# Side-chain replacements in a nanobody against a DUF503 protein

The target is a DUF503 domain-containing protein from Oceanospirillales.

Target sequence: MTPTQHPNTSALLIVEFRLRLDGSQTTTERTQRLAPLLRHWGKLPHIAINETSAGLDTERAHCTIVILNNDAGAARKNADDILAWSERNLNAWIEDFQISTQ

Starting nanobody, numbered sequentially like the target: DVQLVESGGGLVQAGGSLGLSCAASGTFAKIYIVGWYRQAPGKQREMVATSNSVGKTDYADSAKGRFTISRDNAKNTVYLQMNSLKPEDTAVYYCNYRLLGSGGTSGNYWGQGTQVTVSS

Predicted starting complex, target first:
Amino acid sequence: MTPTQHPNTSALLIVEFRLRLDGSQTTTERTQRLAPLLRHWGKLPHIAINETSAGLDTERAHCTIVILNNDAGAARKNADDILAWSERNLNAWIEDFQISTQ
Amino acid sequence: DVQLVESGGGLVQAGGSLGLSCAASGTFAKIYIVGWYRQAPGKQREMVATSNSVGKTDYADSAKGRFTISRDNAKNTVYLQMNSLKPEDTAVYYCNYRLLGSGGTSGNYWGQGTQVTVSS
Repeated sequence: MTPTQHPNTSALLIVEFRLRLDGSQTTTERTQRLAPLLRHWGKLPHIAINETSAGLDTERAHCTIVILNNDAGAARKNADDILAWSERNLNAWIEDFQISTQ
Repeated sequence: DVQLVESGGGLVQAGGSLGLSCAASGTFAKIYIVGWYRQAPGKQREMVATSNSVGKTDYADSAKGRFTISRDNAKNTVYLQMNSLKPEDTAVYYCNYRLLGSGGTSGNYWGQGTQVTVSS
């Protein structure tokens, strides 16, 4: 089998979510509401994901995701899949997000 | 770039109805979230209604039961039907599109706003 020739550069995307967590009463619950997202996506070798919430607002969370993939299309599909999965599966509303390239 | 064109605002008596629309045009790859926000004089802009990429809708408590967001994906247009209007609904209404540009970076685009005035 011939080694694959990559046509161009790797792609890095940074995805940041701001989430509303209706009814969350503690910062522990805030973190627990995000656990399914981190468990589902954080096991993948090309995705790093962490809660980056600050302060004491228990009803607002922030999550930062870094995607490193072998082309921009693949990285973009990762971001799209994570957003759609989050909208279907989290007990939360995505109020805002940012997708940045490096 | 992306242009947003809002229409439908105006003056209406309390108890009346108005429909707002906002069409997005220009170059972009994908629309993720669309919504309507409003700002009354001296207040911060607040969410009224949003629709996400999987079709879930969210409403402010003040809008539930009276306002309906809808979208026509073929026309890249979002609508807000406002019924049973109250003087408290008087504000400038803004549409908002959260989208992915053709260059792969997301953008947050706002319309110029349309005035809604509800008289007693």

All structures and binding effects described here are computed predictions rather than laboratory measurements.

## D58R

If you make D58R in this binder, predicted binding goes up. In CDR2, Asp58 forms a salt bridge with target Arg20 and packs against target Trp93. Arg58 keeps the packing and pairs instead with Asp22 in a target loop, despite lying near the like charge of Arg20. Binder Asn52 also gains contact with Trp93, and binder Ser53 and Lys56 add hydrogen bonds to Glu87 and Arg88 on a target helix. The longer side chain may let CDR2 settle more closely. This mutant becomes the baseline.

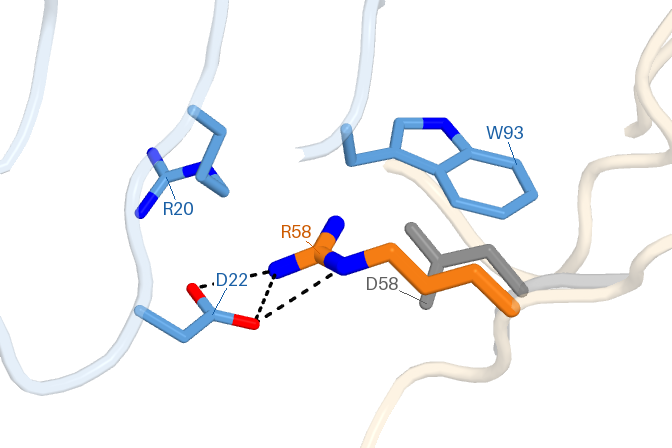
D58R beside target Arg20, Asp22 and Trp93, with the old side chain gray, the new one orange and target residues blue. Throughout, dashed lines are the polar contacts of just the one model drawn; only those that persist from model to model count as bonds in the text.

## K56R/G101A/G104D

K56R/G101A/G104D is predicted to weaken binding. Lys56 in CDR2 hydrogen-bonds to the backbone of target Glu87 and Arg88, whereas Arg56 holds only Glu87. In CDR3, position 101 makes no steady contact either way, and Asp104 gains a salt bridge with target Arg76. Meanwhile, target Asp80 loses its salt bridge with binder Lys30 and its packing with binder Tyr32. These losses may outweigh the new charge pair, and the baseline stands.

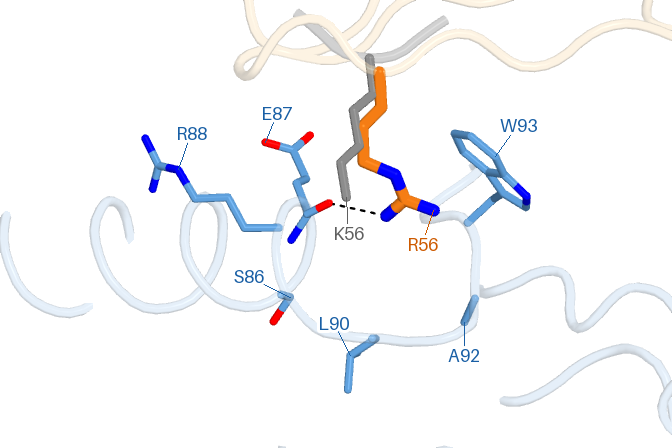
K56R near target Glu87, Arg88 and Trp93.

## S53Q/G101A/G104D

Swapped into the baseline, S53Q/G101A/G104D greatly impairs predicted binding. Ser53 in CDR2 hydrogen-bonds to target Glu87 through both side chain and backbone, and Gln53 loses the backbone bond. Ala101 again has no steady partner, and Asp104 again pairs with target Arg76. Binder Tyr32, Val54 and Lys56 all lose contacts along the target helix, suggesting that the larger glutamine fits poorly there, though its effect is not isolated.

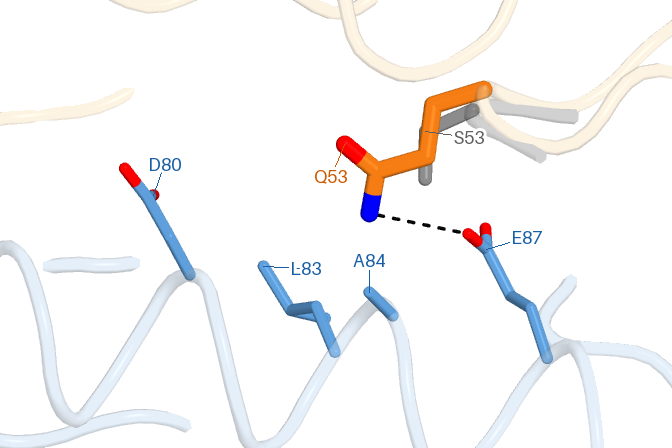
S53Q beside target Leu83, Ala84 and Glu87.

## K30Y/I33K/T105W

Let's talk about K30Y/I33K/T105W. It is predicted to hurt binding badly. In CDR1, Tyr30 trades the lysine's salt bridge with target Asp80 for contacts with target Leu83 and Glu87. Lys33 gives up the isoleucine's packing on target Ile94 and Phe97, while Trp105 in CDR3 only grazes the target where threonine packs on Ile99 and Ser100. The binder shifts, and its Tyr32 lets go of Asp80. New packing by binder Leu100 apparently cannot compensate.

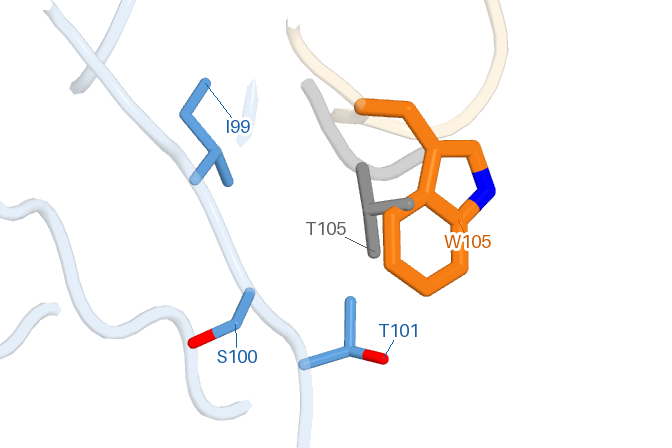
T105W near target Ile99, Ser100 and Thr101.

## I31F

If you make I31F, predicted binding goes down. Neither isoleucine nor phenylalanine makes steady target contact at this CDR1 position, so direct contacts do not explain the result. The neighboring Lys30 does lose its salt bridge with target Asp80, which hints that the ring disturbs the loop.

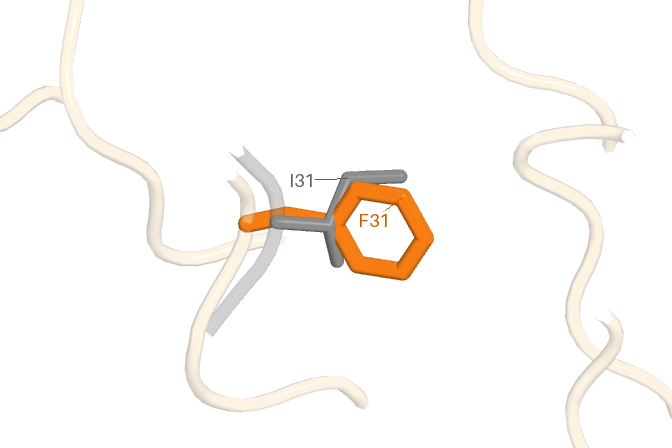
I31F, with no target residue close enough to be drawn.

## N52Y/S53H/R58N

N52Y/S53H/R58N is expected to weaken binding sharply. Tyr52 trades the asparagine's packing on target Glu87 for packing and a hydrogen bond to the backbone at target Ile94. His53 packs on the target helix but lacks serine's side-chain bond to Glu87. Neutral Asn58 stays against target Trp93 and forfeits the salt bridge with target Asp22. Added bulk in CDR2 seems a poor exchange for these polar contacts.

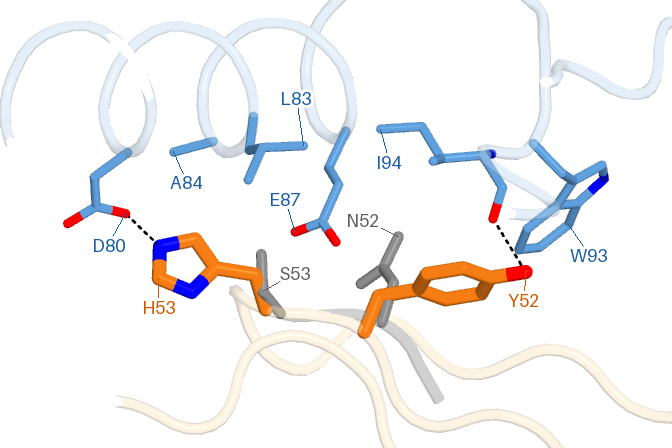
N52Y and S53H near target Ala84, Glu87, Trp93 and Ile94.

## I33L

Swapped into the baseline, I33L impairs modelled binding. Ile33 packs on target Ile94 and Phe97, whereas Leu33 touches Trp93 instead. The binder shifts, and its Lys30 and Tyr32 both lose hold of target Asp80. The two side chains are equally large and similarly hydrophobic, so the position of the branch probably matters to how CDR1 sits.

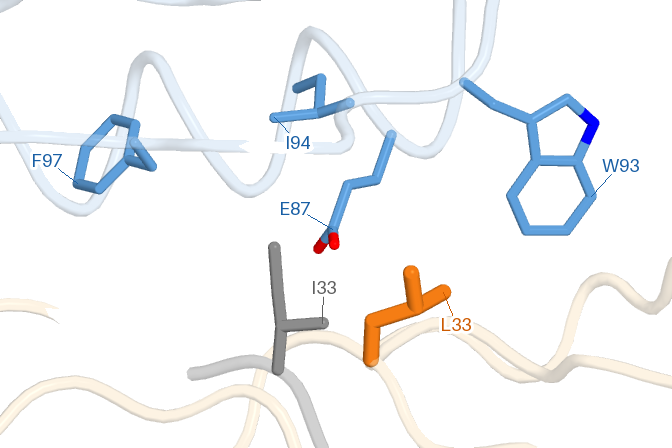
I33L among target Trp93, Ile94 and Phe97.

## T50W/S53N/L100W

Let's talk about T50W/S53N/L100W. It hurts predicted binding severely. In CDR2, Trp50 reaches target Glu95 where threonine only brushes Trp93. In CDR3, Trp100 extends the leucine's packing on target Arg76 to Ala79, Asp80 and Ile99. Asn53, however, loses serine's bonds to target Glu87, and binder Tyr32, Asn52 and Val54 lose packing. The large rings may gain their contacts at the expense of the surrounding fit.

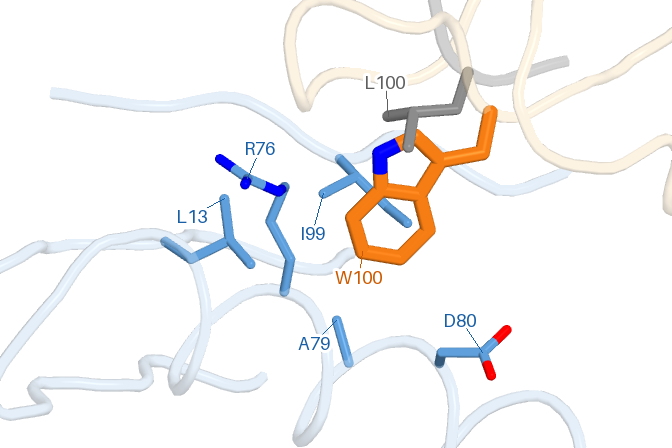
L100W among target Arg76, Ala79, Asp80 and Ile99.

## Y32I/N52R/T57I

If you make Y32I/N52R/T57I, predicted binding falls steeply. The mutant has no reliable docked position, so its contacts are unknown. In the baseline, Tyr32 hydrogen-bonds to target Asp80 and packs on Leu83 and Phe97, linking helix and strand. Isoleucine has neither the hydroxyl nor the ring for this role. Arg52 also puts a long, charged chain where asparagine fits against target Glu87 and Trp93, while Thr57 in CDR2 has little contact to lose. Any of the replacements could contribute.

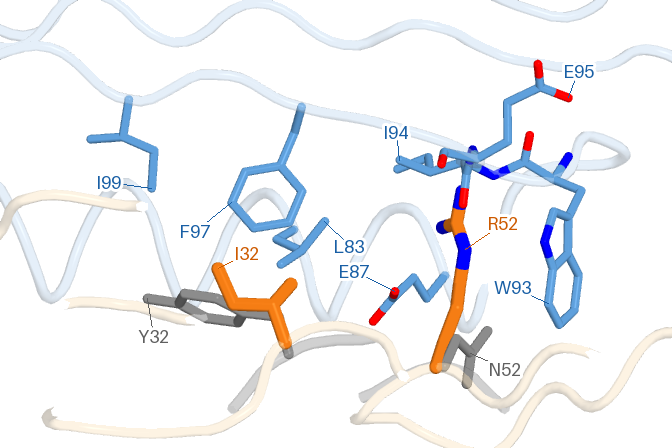
Y32I and N52R laid onto the baseline pose, near target Leu83, Glu87, Trp93 and Phe97.

## I33V/R58E/T105I

I33V/R58E/T105I weakens computed binding. The shorter Val33 loses the packing on target Ile94 and Phe97. Glu58 pairs with target Arg20 but faces the like charge of Asp22, reversing the arginine's arrangement. Ile105 leaves target Ile99 and Ser100 for Asp96, Phe97 and Gln98, adding backbone hydrogen bonds. The binder shifts and, as with I33L, its Lys30 and Tyr32 release target Asp80, a plausible cost.

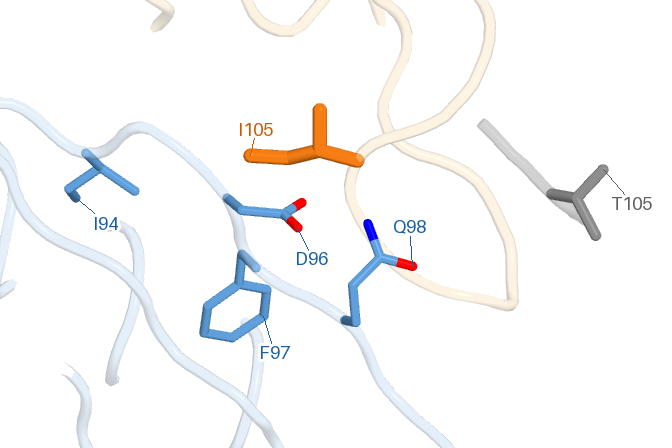
T105I near target Asp96, Phe97 and Gln98, with the baseline binder laid onto the new pose.

## N52F/R98T/L100W

Swapped into the baseline, N52F/R98T/L100W strongly impairs predicted binding, and no dependable pose emerges. Arg98 in CDR3 packs on target Phe97 and forms a salt bridge with target Asp96, which short, neutral threonine cannot do. Phe52 and Trp100 add bulk where the baseline meets target Glu87, Trp93 and Arg76. Lost charge pairing and crowding are both possible causes.

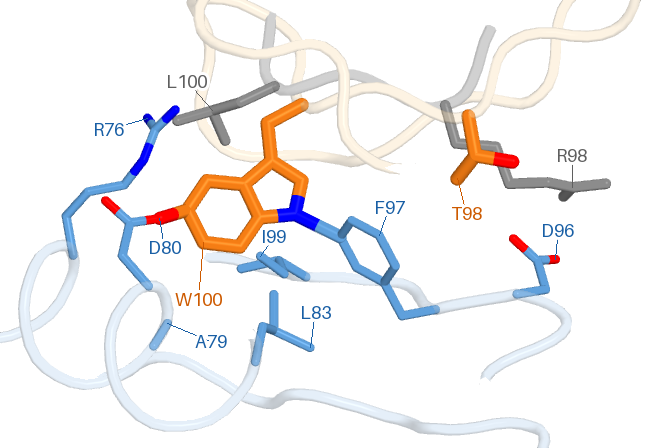
R98T and L100W near target Arg76, Asp80, Asp96 and Phe97.

## S53A

Let's talk about S53A. It is predicted to hurt binding. Alanine is serine without the hydroxyl, and Ala53 scarcely touches target Glu87, to which Ser53 hydrogen-bonds. With no other replacement present, this suggests that small size alone is not enough. Together with the glutamine, histidine and asparagine mutants, it points to a need for a short hydrogen-bond donor.

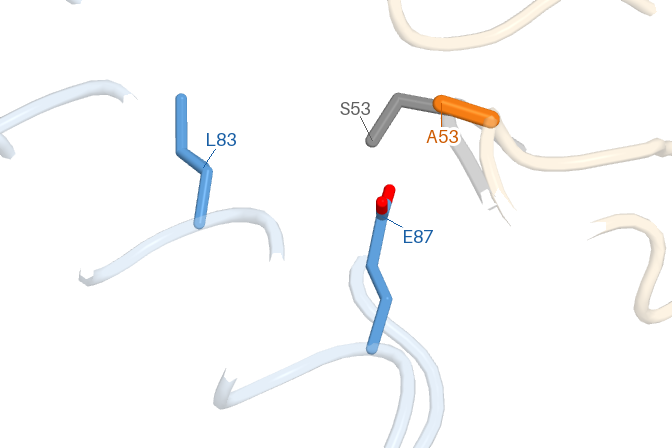
S53A beside target Leu83 and Glu87.

## N52Y/G104F/T105L

If you make N52Y/G104F/T105L, expected binding goes down. Tyr52 keeps the packing on target Glu87 and Trp93 and adds contacts with Ile94. Phe104 packs on target Arg76, which glycine only grazes. Leu105 keeps target Ser100 but loses Ile99, and binder Lys56 loses its bond to the backbone of target Arg88. With gains and losses mixed, the contacts give no clear explanation.

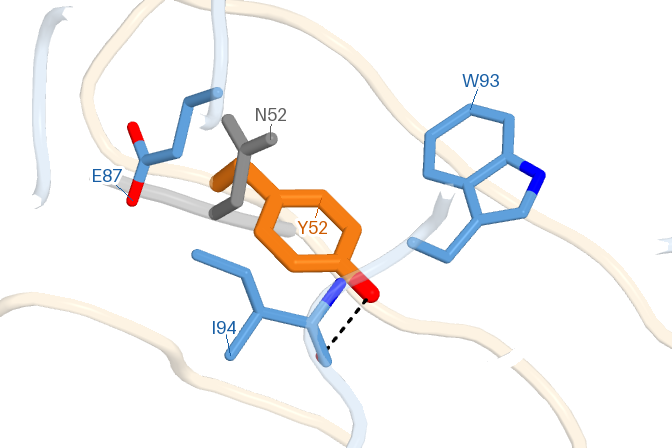
N52Y beside target Glu87, Trp93 and Ile94.

## I33R/G101A/S106I

I33R/G101A/S106I improves predicted binding. Arg33 exchanges hydrophobic packing for a salt bridge with target Glu87 and hydrogen bonds to the backbone of target Ile94 and Glu95. Its branched guanidinium group can engage helix and strand together, which Lys33 does not achieve in its mutant. Ala101 makes no steady contact. In CDR3, Ile106 keeps packing on target Ile99 but gives up serine's hydrogen bonds there and its packing on Phe97 and Gln98.

Binder Lys30 now packs on target Asp80 without a salt bridge, and binder Arg98 leaves target Asp96 and bonds to the backbone of Phe97. Arg33 is the likeliest source of the gain, but no mutant tests it alone. All three replacements enter the baseline, joining D58R.

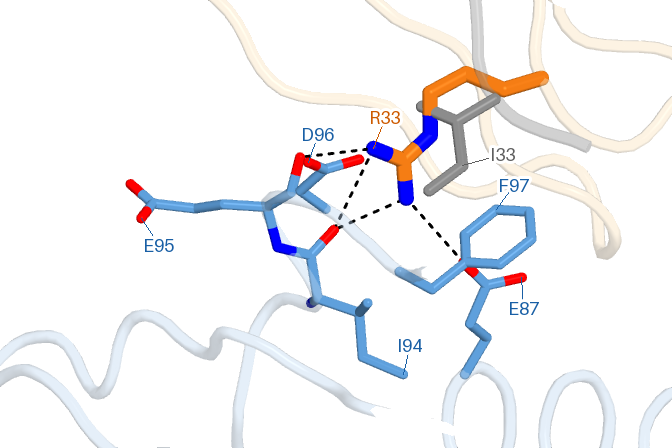
I33R among target Glu87, Ile94, Glu95 and Phe97.

## I31F/K56R/G104D

Swapped into the new baseline, I31F/K56R/G104D greatly impairs predicted binding. Phe31 still has no steady partner. Arg56 picks up packing on target Trp93 but again loses lysine's bond to the backbone of target Arg88. Asp104 hydrogen-bonds to target Arg76 through its backbone and packs on target Thr101, while binder Arg98 pairs with target Asp96. These contacts do not account for so large a drop, although each replacement also appears in an earlier mutant with weaker predicted binding.

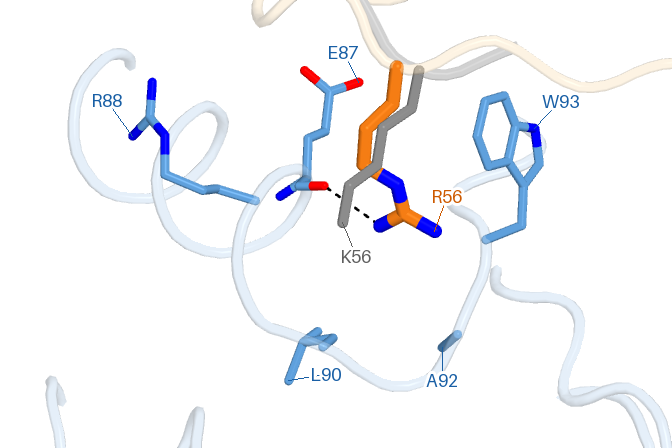
K56R near target Glu87, Arg88 and Trp93.

## Y32F/R33Y/T57I

Let's talk about Y32F/R33Y/T57I. It is predicted to hurt binding heavily, leaving no credible pose. Phe32 keeps the ring but lacks the hydroxyl that bonds to target Asp80, and Tyr33 cannot reproduce the arginine's salt bridge with target Glu87. Ile57 replaces a threonine that only skims target Trp93. The loss of polar anchors in CDR1 is a reasonable inference, though T57I is never tested separately.

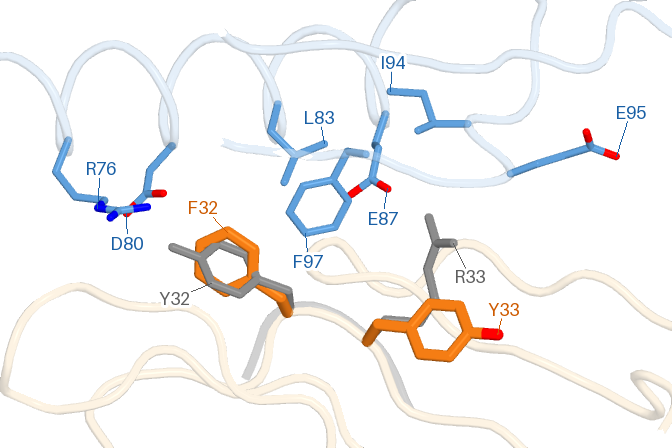
Y32F and R33Y laid onto the baseline pose, near target Asp80, Leu83, Glu87 and Phe97.

## R33I/K56R/R58D

If you make R33I/K56R/R58D, predicted binding drops sharply, and the binder cannot be placed with confidence. Restoring Ile33 and Asp58 removes the arginines that pair with target Glu87 and Asp22, while Arg56 replaces the lysine that holds the backbone of target Glu87 and Arg88. The starting design does dock with Ile33 and Asp58, so their effect probably depends on the other replacements present, such as K56R or S106I.

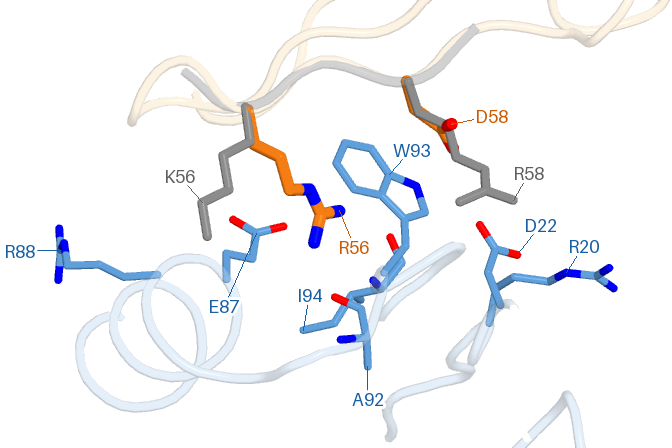
K56R and R58D laid onto the baseline pose, near target Arg20, Asp22, Glu87, Arg88 and Trp93.

## The resulting design

The best design carries I33R/D58R/G101A/S106I. Its predicted binding is far better than that of the starting nanobody, and its interface is modelled with moderate confidence.

Final sequence: DVQLVESGGGLVQAGGSLGLSCAASGTFAKIYRVGWYRQAPGKQREMVATSNSVGKTRYADSAKGRFTISRDNAKNTVYLQMNSLKPEDTAVYYCNYRLLASGGTIGNYWGQGTQVTVSS

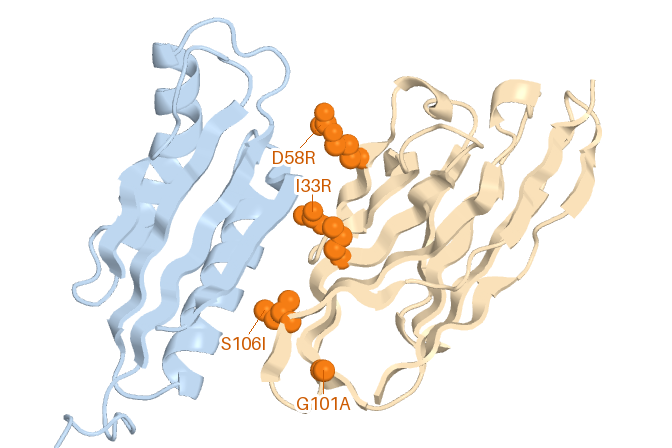
The final complex, with the target pale blue, the binder pale orange and side chains that differ from the start shown as orange spheres.

## What this target wants from a binder

The predictions favor a binder that spans the target helix from Asp80 to Arg88 and the strand from Trp93 to Ile99. In CDR1, Tyr32 supplies a hydroxyl for target Asp80 and a ring for Leu83 and Phe97, while arginine at 33 links target Glu87 to the strand's backbone. In CDR2, the favored residues are a compact asparagine at 52, serine at 53 for target Glu87, valine at 54 against the helix, lysine at 56 for its backbone and arginine at 58 for target Asp22 and Trp93. In CDR3, Arg98 and Ile106 rest on target Phe97 and Ile99.

The predictions disfavor phenylalanine at binder position 31 and alanine at 53, and they prefer isoleucine to leucine at 33. On the weaker evidence of combined replacements, they also disfavor losing Tyr32, enlarging 52 or 53, and placing arginine at 56, tryptophan at 100 or aspartate at 104. Extra contact with target Arg76 never accompanies a predicted gain, and added bulk tends to fare poorly when it costs the hydrogen bonds to target Asp80, Glu87 and Arg88.